# Reading a minibinder's interface with oxidation resistance protein 1

The starting design was a helical, 64-residue minibinder that laid its second and third helices against loops and strands of oxidation resistance protein 1 from Neocallimastigaceae. All structures here were modelled, and all binding effects were predicted from them rather than measured.

Target: MGSVFDESKYSIHLLGREQGAHPILTVEMAHMILPHVSPSVYKEYRNWRILYNLEYHGTNSQTMYDCVYEKSPLVVAIMDEEGYIFGAYTTDYFRNDNHYYGNGQTFLWKYVNDDSSFRFFPSTGNNQYFIISEKNYLAFGGGRGFGLYISDDFTNGFSDKCETFNNEKLSCNNQFKCVNIEIWCLEL

Starting binder: MRDLLKEFLRKNGLAAFYKLFQAMREAMEENGADDEDLEELPELFDEVVEEEEERLLREEERRR

A model of the two together, with the target as the first chain:
């Protein structure tokens, strides 16, 4: 008996990307990410809509929060100055608050150019420090530091191992500069 | 030292707090701190973060 699920029949559509931006996510990458979102959504979430693109919308973080206002679930994709690609997934919409939010469906990911593959860092269950965005910065993870952090001007970032995801640093160095950021909403 | 770290976190927020942690860790490494000291710093910082998160959740519950 062959596979019950054949991913070739359920193409993902990446909708709304502006011309001229440096693309980060491809349809192939989206197909590699979607199975980690949830097994129950393989036939759903076939339309991904870009809500924010750093090159197009600019580095004002309030613009980003306005673009993604009350939208979920989200995939965040980052390309740094060295060409490394990494990001996060959340079922929550982003919001400014003075404490952590989110849940254990949150994960970090990185793309490995050498073999066109991903590494995924799901919640360890060791703490509940999934997402925090007190002022206009956005960060994921906690315990010994942030797993992924993007500054309030959305051009500077930091990544290190953290207890929430037991991740490795997502870029080649702990500190990185962003060339582009894409935030995608997965639509039913 | 713990009280000073709690005051720093409450005043400056978590992003600044973790920047302080990184700076202190780098300074300790550059000055040859032993393995025990290098493990105690992240434990102290994590405890301070945990206490602040518990405080904030209790405040939110009281307002309900």
């Amino acid at each position: 008996m062959g596979s019950v699920f054949d991913e070739s029949k359920y193409s993902i559509h990446l909708l709304g990307r502006e011309q001229g931006a440096h693309p980060i996510l491809t349809v192939e990458m989206a197909h590699m990410i979607l199975p980690h979102v949830s097994p129950s959504v393989y036939k759903e979430y076939r339309n991904w809509r870009i809500l924010y693109n750093l090159e197009y919308h600019g580095t004002n973080s309030q613009t980003m929060y306005d673009c993604v206002y009350e939208k979920s679930p989200l995939v965040v994709a980052i390309m740094d100055e060295e060409g490394y690609i990494f990001g996060a997934y959340t079922t929550d919409y982003f919001r400014n608050d003075n404490h952590y939010y989110g849940n254990g469906q949150t994960f970090l990911w990185k793309y490995v150019n050498d073999d066109s593959s991903f590494r995924f860092f799901p919640s360890t269950g060791n703490n509940q420090y999934f997402i925090i965005s007190e002022k206009n910065y956005l960060a994921f993870g906690g315990g010994r530091g942030f797993g992924l952090y993007i500054s309030d001007d959305f051009t500077n970032g930091f990544s290190d191992k953290c207890e929430t995801f037991n991740n490795e640093k997502l870029s080649c160095n702990n500190q990185f500069k962003c060339v582009n950021i894409e935030i995608w909403c997965l639509e039913l | 030292m713990r009280d000073l770290l709690k005051e720093f976190l409450r005043k400056n927020g978590l992003a600044a707090f973790y920047k302080l942690f990184q700076a202190m860790r780098e300074a300790m490494e550059e000055n040859g701190a032993d393995d025990e000291d290098l493990e105690e710093l992240p434990e102290l910082f994590d405890e301070v973060v945990e206490e602040e998160e518990e405080r904030l959740l209790r405040e939110e519950e009281r307002r309900r």

Residues numbered up to 64 below are the binder's, and those from 95 up are the target's. On helix 2, L14 rested against Y100, I132 and F146, A15 met Y137, and Y18 hydrogen-bonded to the G143 backbone in a glycine-rich loop. Helix 3 ran from R144, held by E39, P42 and D46, to the N98–Y100 loop, held by E53, L56 and E60.

Each mutant was built on the current lead, the best design up to that point.

## Helix 3 along the N98–Y100 loop

The first mutant combined F21Y, E39I and E53K, and the predicted verdict was strongly destabilizing for binding. The swaps removed E39, which paired with R144, and E53, which hydrogen-bonded to the Y100 backbone. No reliable pose emerged to show which loss mattered.

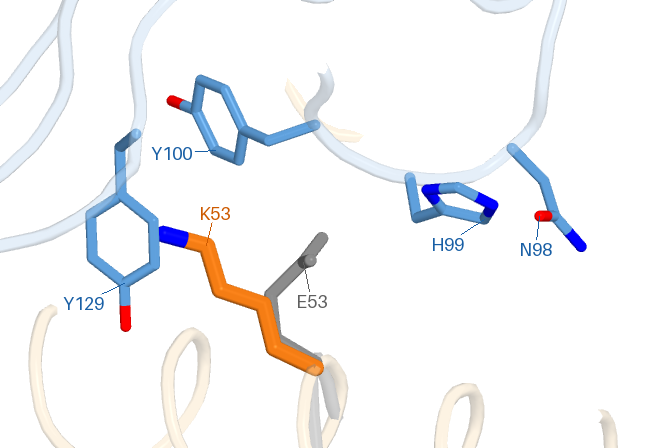
E53K overlaid on the earlier pose near H99, Y100 and Y129, with the old side chain gray, the new one orange and target residues blue. These views use one predicted model apiece and draw its polar contacts as dashes; some don't hold up in repeat predictions, and the text doesn't count them.

For A15I, R25N and E53Y, predicted binding was far lower. The binder could not be placed with confidence, so crowding at Y137 or Y100 by the larger side chains remained only a guess.

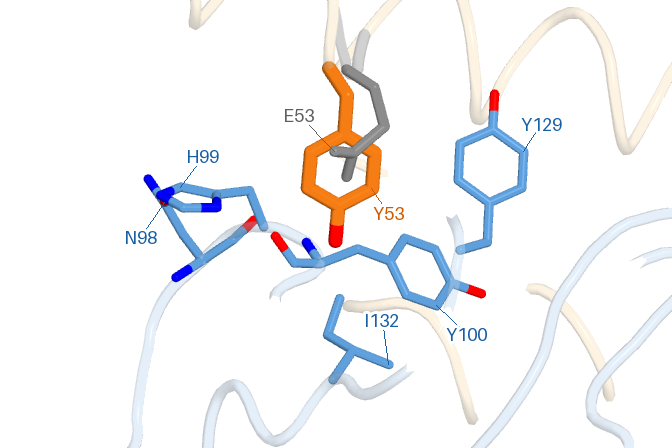
E53Y overlaid on the earlier pose near H99, Y100 and Y129.

For predicted binding, A15P, E53N and L56R were beneficial. Proline kept alanine's contact with Y137 and also reached F146 and Y149, aromatic surroundings that suit a compact nonpolar ring. N53 preserved the hydrogen bond to Y100. Where leucine had simply leaned on the loop, R56 bonded to the N98 backbone and formed a salt bridge with E134, although L14 lost its backbone bond to E134. This mutant became the current lead.

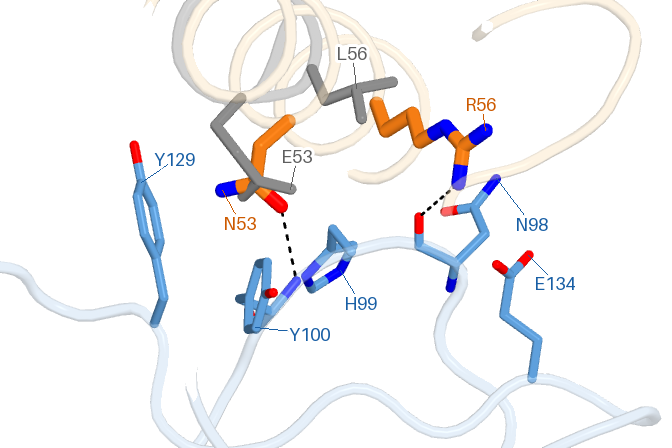
E53N and L56R with target residues N98, Y100 and E134.

Applied to that lead, P42N, E50K and L57K were predicted to be beneficial, and all were carried forward. Their own contacts explained little: position 42 still met R144, 50 grazed Y129, and 57 lay against H99. The gain may have come through Y18, which added a hydrogen bond to Y100 and settled against G142 and G143, even as Q22 and R25 let go of F158 and D160.

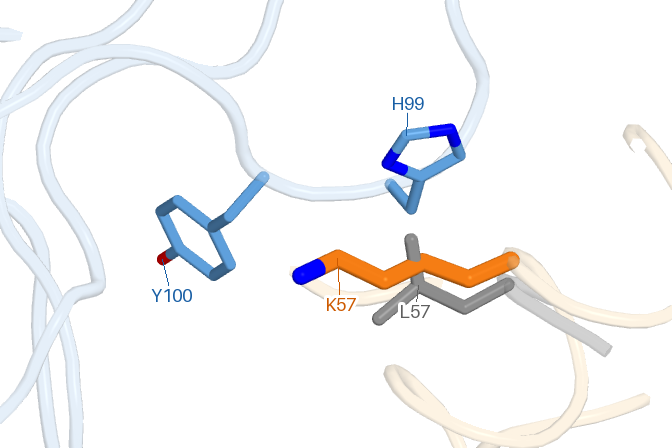
L57K beside target residues H99 and Y100.

## Helix 2, the aromatic patch and the glycine-rich loop

The Y18K, K50R and R56N swaps badly hurt predicted binding. The model offered no trustworthy pose, but the mutant lacked both the ring that had covered the glycine-rich loop and the charge that had paired with E134.

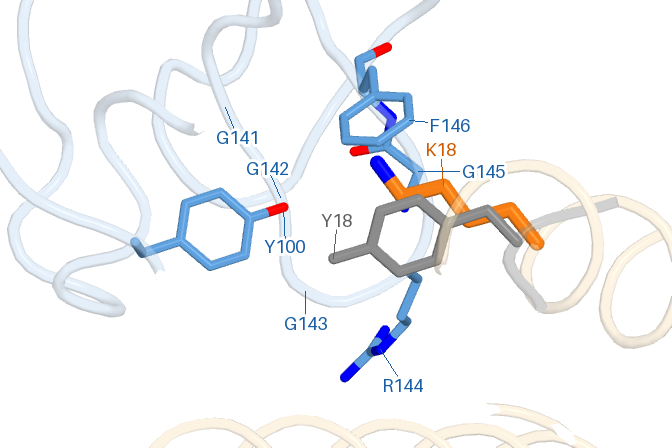
Y18K overlaid on the earlier pose near Y100 and G141–F146.

Next came P15I, K50M and E60S, computed to be strongly destabilizing for binding. Isoleucine missed F146, and serine scarcely reached H99, the hydrogen-bond partner of E60. Y18 also loosened, and D46 lost its salt bridge to R144. New packing between M50 and Y129 apparently could not compensate.

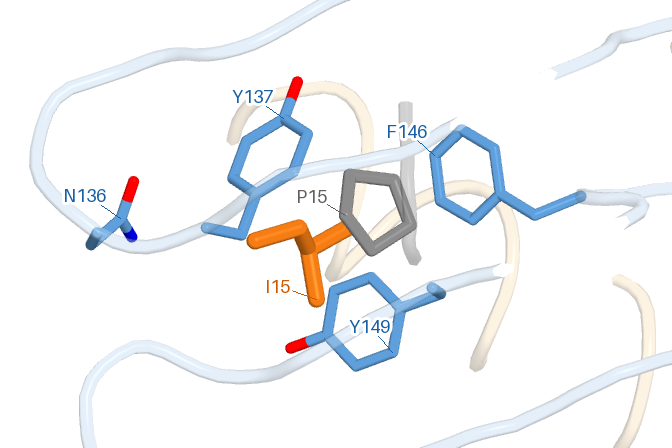
P15I with target residues Y137, F146 and Y149.

With Y18E, F21Q and E60N, expected binding was lower. E18 touched F146 and bonded to the G145 backbone but covered much less of the loop, while Q21 largely lost R144. Hydrogen bonds from N60 to N98 and H99, plus an E39–R144 salt bridge, may have softened the loss of both rings.

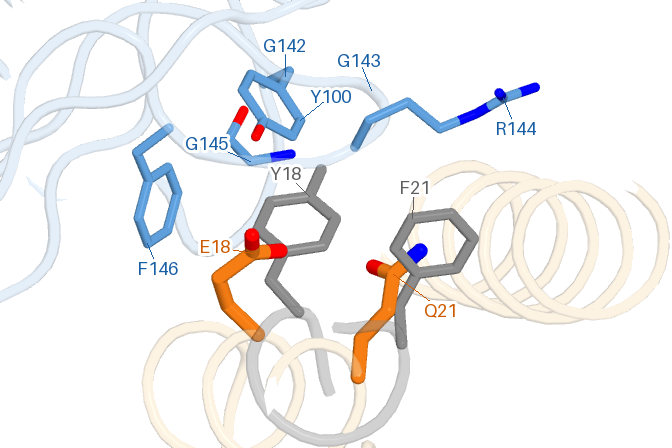
Y18E and F21Q beside the target's Y100 and G142–F146.

For modelled binding, L9V, F21Y and F45V were beneficial, giving a new current lead. Y21 lay against R144 as phenylalanine had, V9 made no lasting target contact, and V45 only brushed G143 and R144. Elsewhere, V49 gained contact with G143 and N53 with Y129. The smaller valines may have let the helices settle differently, but no single swap could be credited.

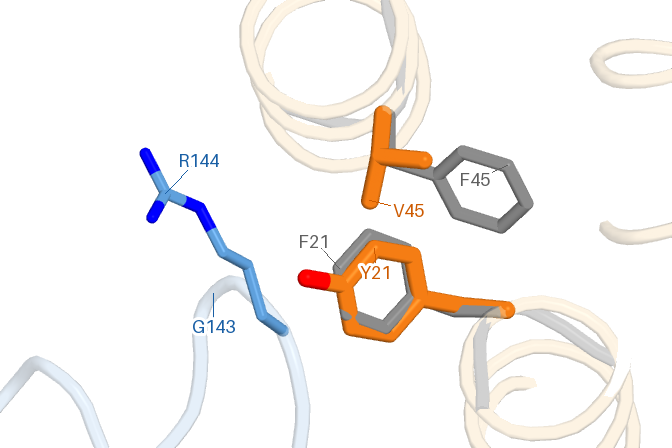
F21Y and F45V near target residues G143 and R144.

In this new lead, Y18V, K57R and E60A were predicted to be highly detrimental. V18 touched F146 and Y149 but could not replace tyrosine's hydrogen bonds. The binder shifted, taking L14 off Y100, P15 off F146 and Y21 off R144, despite a new bond from R57 to the Y100 backbone.

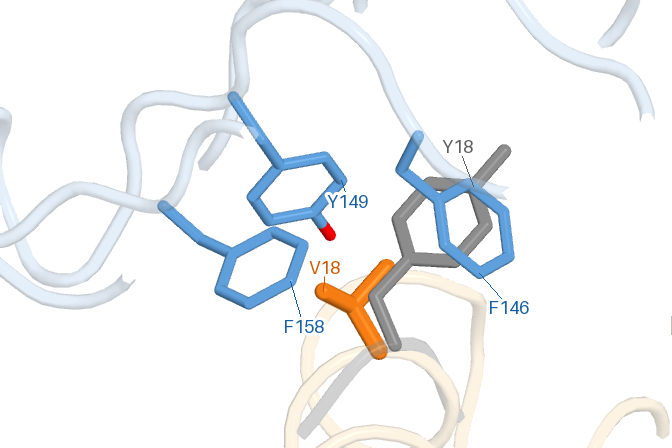
Y18V near F146, Y149 and F158, with the old binder overlaid on the new pose.

Swapping in Y18Q, Y21F and V49P severely hurt predicted binding, leaving no dependable pose. Losing the Y18 ring was one plausible cause. Another was proline disrupting helix 3 where V49 had met Y129 and G143.

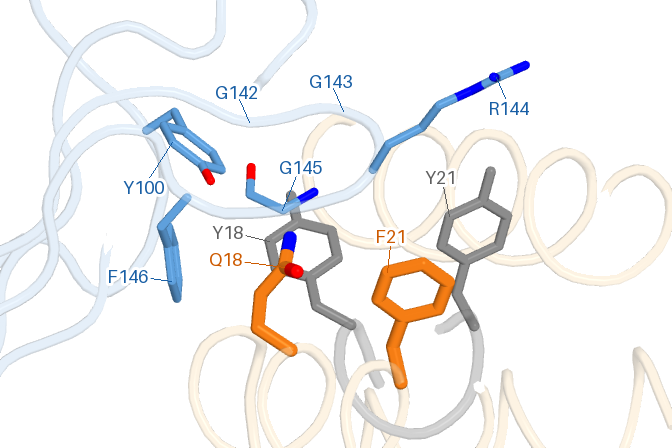
Y18Q and Y21F with the target's Y100 and G142–F146.

The computed verdict on L14E, N42V and D46E was strongly destabilizing for binding. V42 and E46 both stayed with R144, but E46 sat near the like-charged E163, and E14 put a charge against Y100 and F146. Both placements were probably costly, and the R56–E134 salt bridge also disappeared.

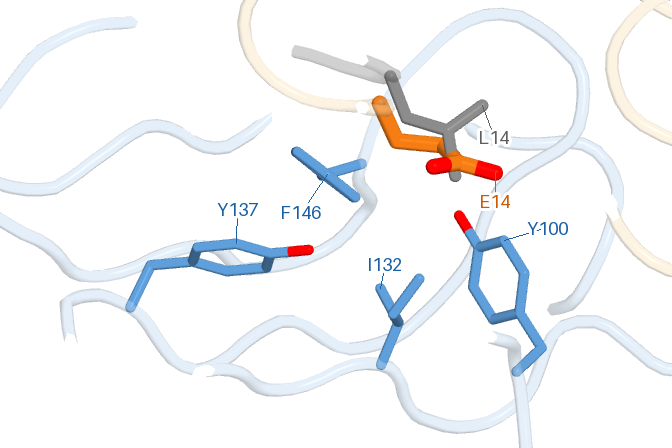
L14E among target residues Y100, I132, Y137 and F146.

For P15F, Y18N and D46Y, modelled binding was much lower. F15 retained proline's aromatic partners, but N18 held only F146, and Y46 traded the R144 salt bridge for packing against Y129 and G143. The pose moved, and the added rings seemed no substitute for the one removed.

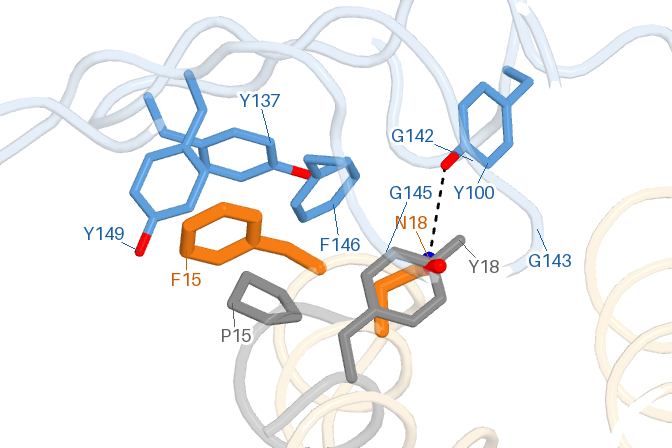
Y18N and P15F near target residues Y100, Y137, F146 and Y149.

## Around R144 and Y129

For predicted binding, N42H, V49I and K57H were very detrimental. H42 added hydrogen bonds to R144 and E163, and H57 stayed on H99. However, I49 lost G143, while D46 gave up its R144 salt bridge and sat near E163. Those changes may have outweighed the new bonds, even with E39 now pairing with R144.

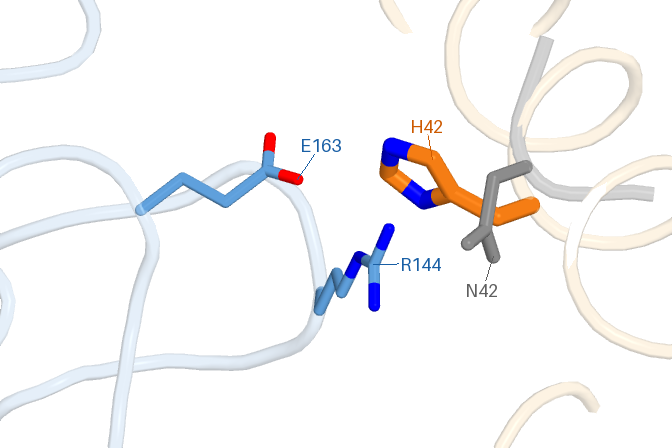
N42H with target residues R144 and E163.

Applied to the same lead, N42Q, D46N and R64F were expected to weaken binding greatly. Q42 gained a bond to the G143 backbone, but neutral N46 and F64 gave up salt bridges to R144 and D97, respectively. Losing those charge pairs was a likely cost.

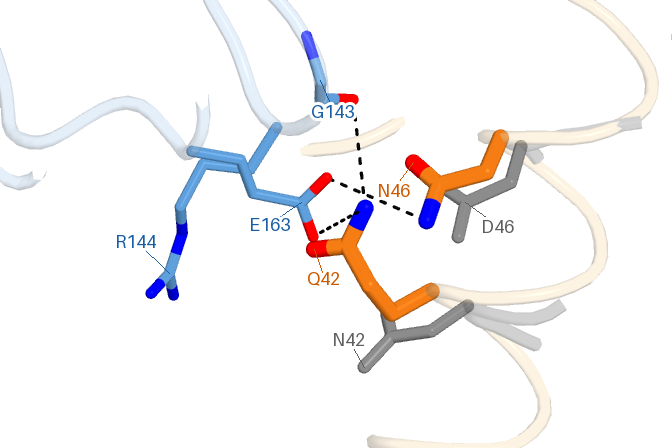
N42Q and D46N near target residues G143, R144 and E163.

The Y21Q, V49W and K50L swaps sharply hurt computed binding. Q21 exchanged packing on R144 for a bond to its backbone, and L50 remained peripheral. W49 left valine's partners for Y100 and F146, perhaps intruding on helix 2, since L14 lost its packing and Y18 its hydrogen bond at Y100.

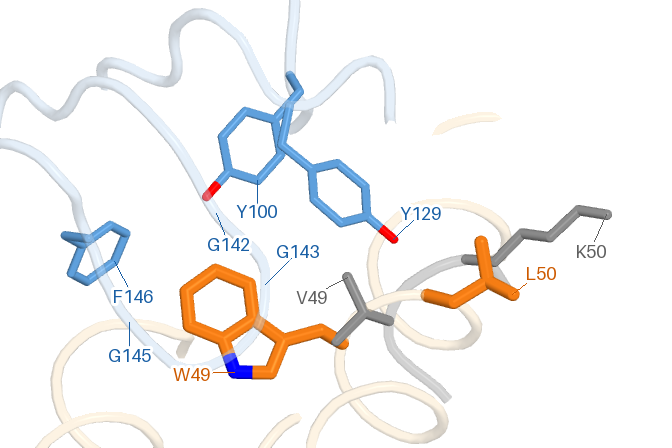
V49W and K50L with target residues Y100, Y129 and F146.

## Both helices around Y100

The mutant carrying K50R, N53L and K57N was predicted to be strongly destabilizing for binding. R50 still only grazed Y129, and N57 bonded to H99. Leucine kept asparagine's packing, but its nonpolar side chain could not bond to the Y100 backbone. Y18 lost its Y100 bond too, suggesting that packing alone was insufficient here.

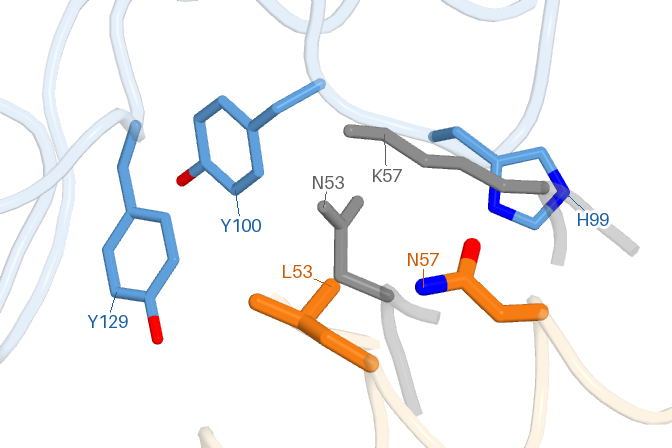
N53L and K57N beside target residues H99, Y100 and Y129.

With P15V, Y18I and E60F, predicted binding was far lower. V15 lost F146, I18 retained only F146, and F60 lay against the polar D97 and H99. Hydrophobicity alone apparently could not replace tyrosine's flat ring and hydroxyl.

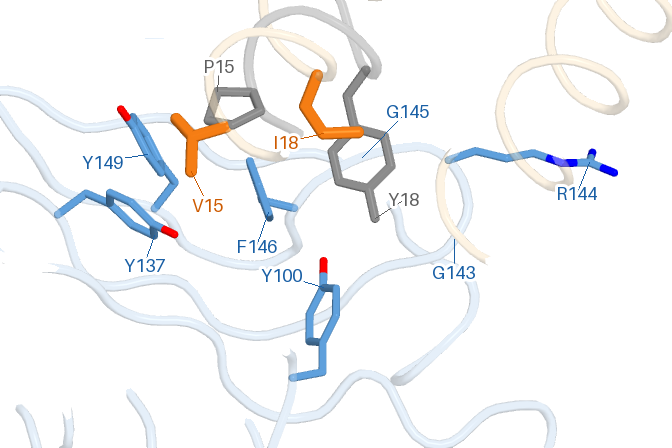
Y18I and P15V near target residues Y100, Y137, F146 and Y149.

## What the target wants

The best design was the lead established by L9V, F21Y and F45V, which also carried A15P, P42N, E50K, E53N, L56R and L57K. Its predicted binding was far better than the starting design's, and its interface was modelled with confidence.

Final binder: MRDLLKEFVRKNGLPAFYKLYQAMREAMEENGADDEDLEELNELVDEVVKEENERRKREEERRR

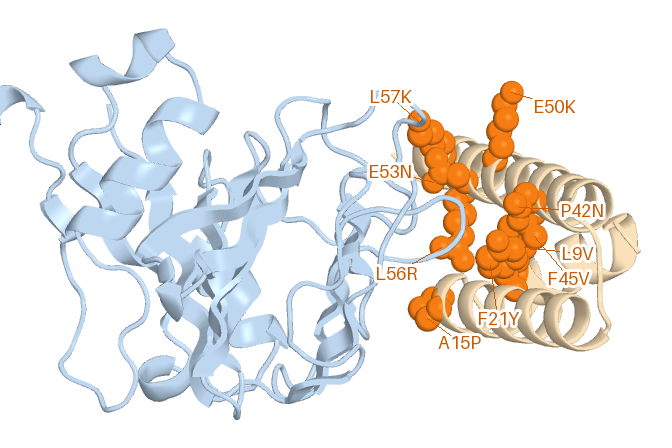
The final complex, with the target pale blue, the binder pale orange and side chains that differ from the start as orange spheres.

Because swaps always came in groups, preferences at single positions are inferences. On helix 2, the predictions most consistently favor tyrosine at 18, lying along G142–F146 and hydrogen-bonding to Y100 and G143. They also favor nonpolar L14 against Y100, compact P15 in the aromatic patch, and a ring at 21 against R144.

On helix 3, they favor aspartate at 46 paired with R144, a small valine at 49 against Y129 and G143, a hydrogen-bonding asparagine at 53 for the Y100 backbone, and arginine at 56 reaching N98 and E134. They argue against replacing Y18, adding bulk at 15 or 49, putting a charge at 14, or bringing an acid close to E163. New contacts are unlikely to pay off if they disturb the hold on Y100 and the glycine-rich loop.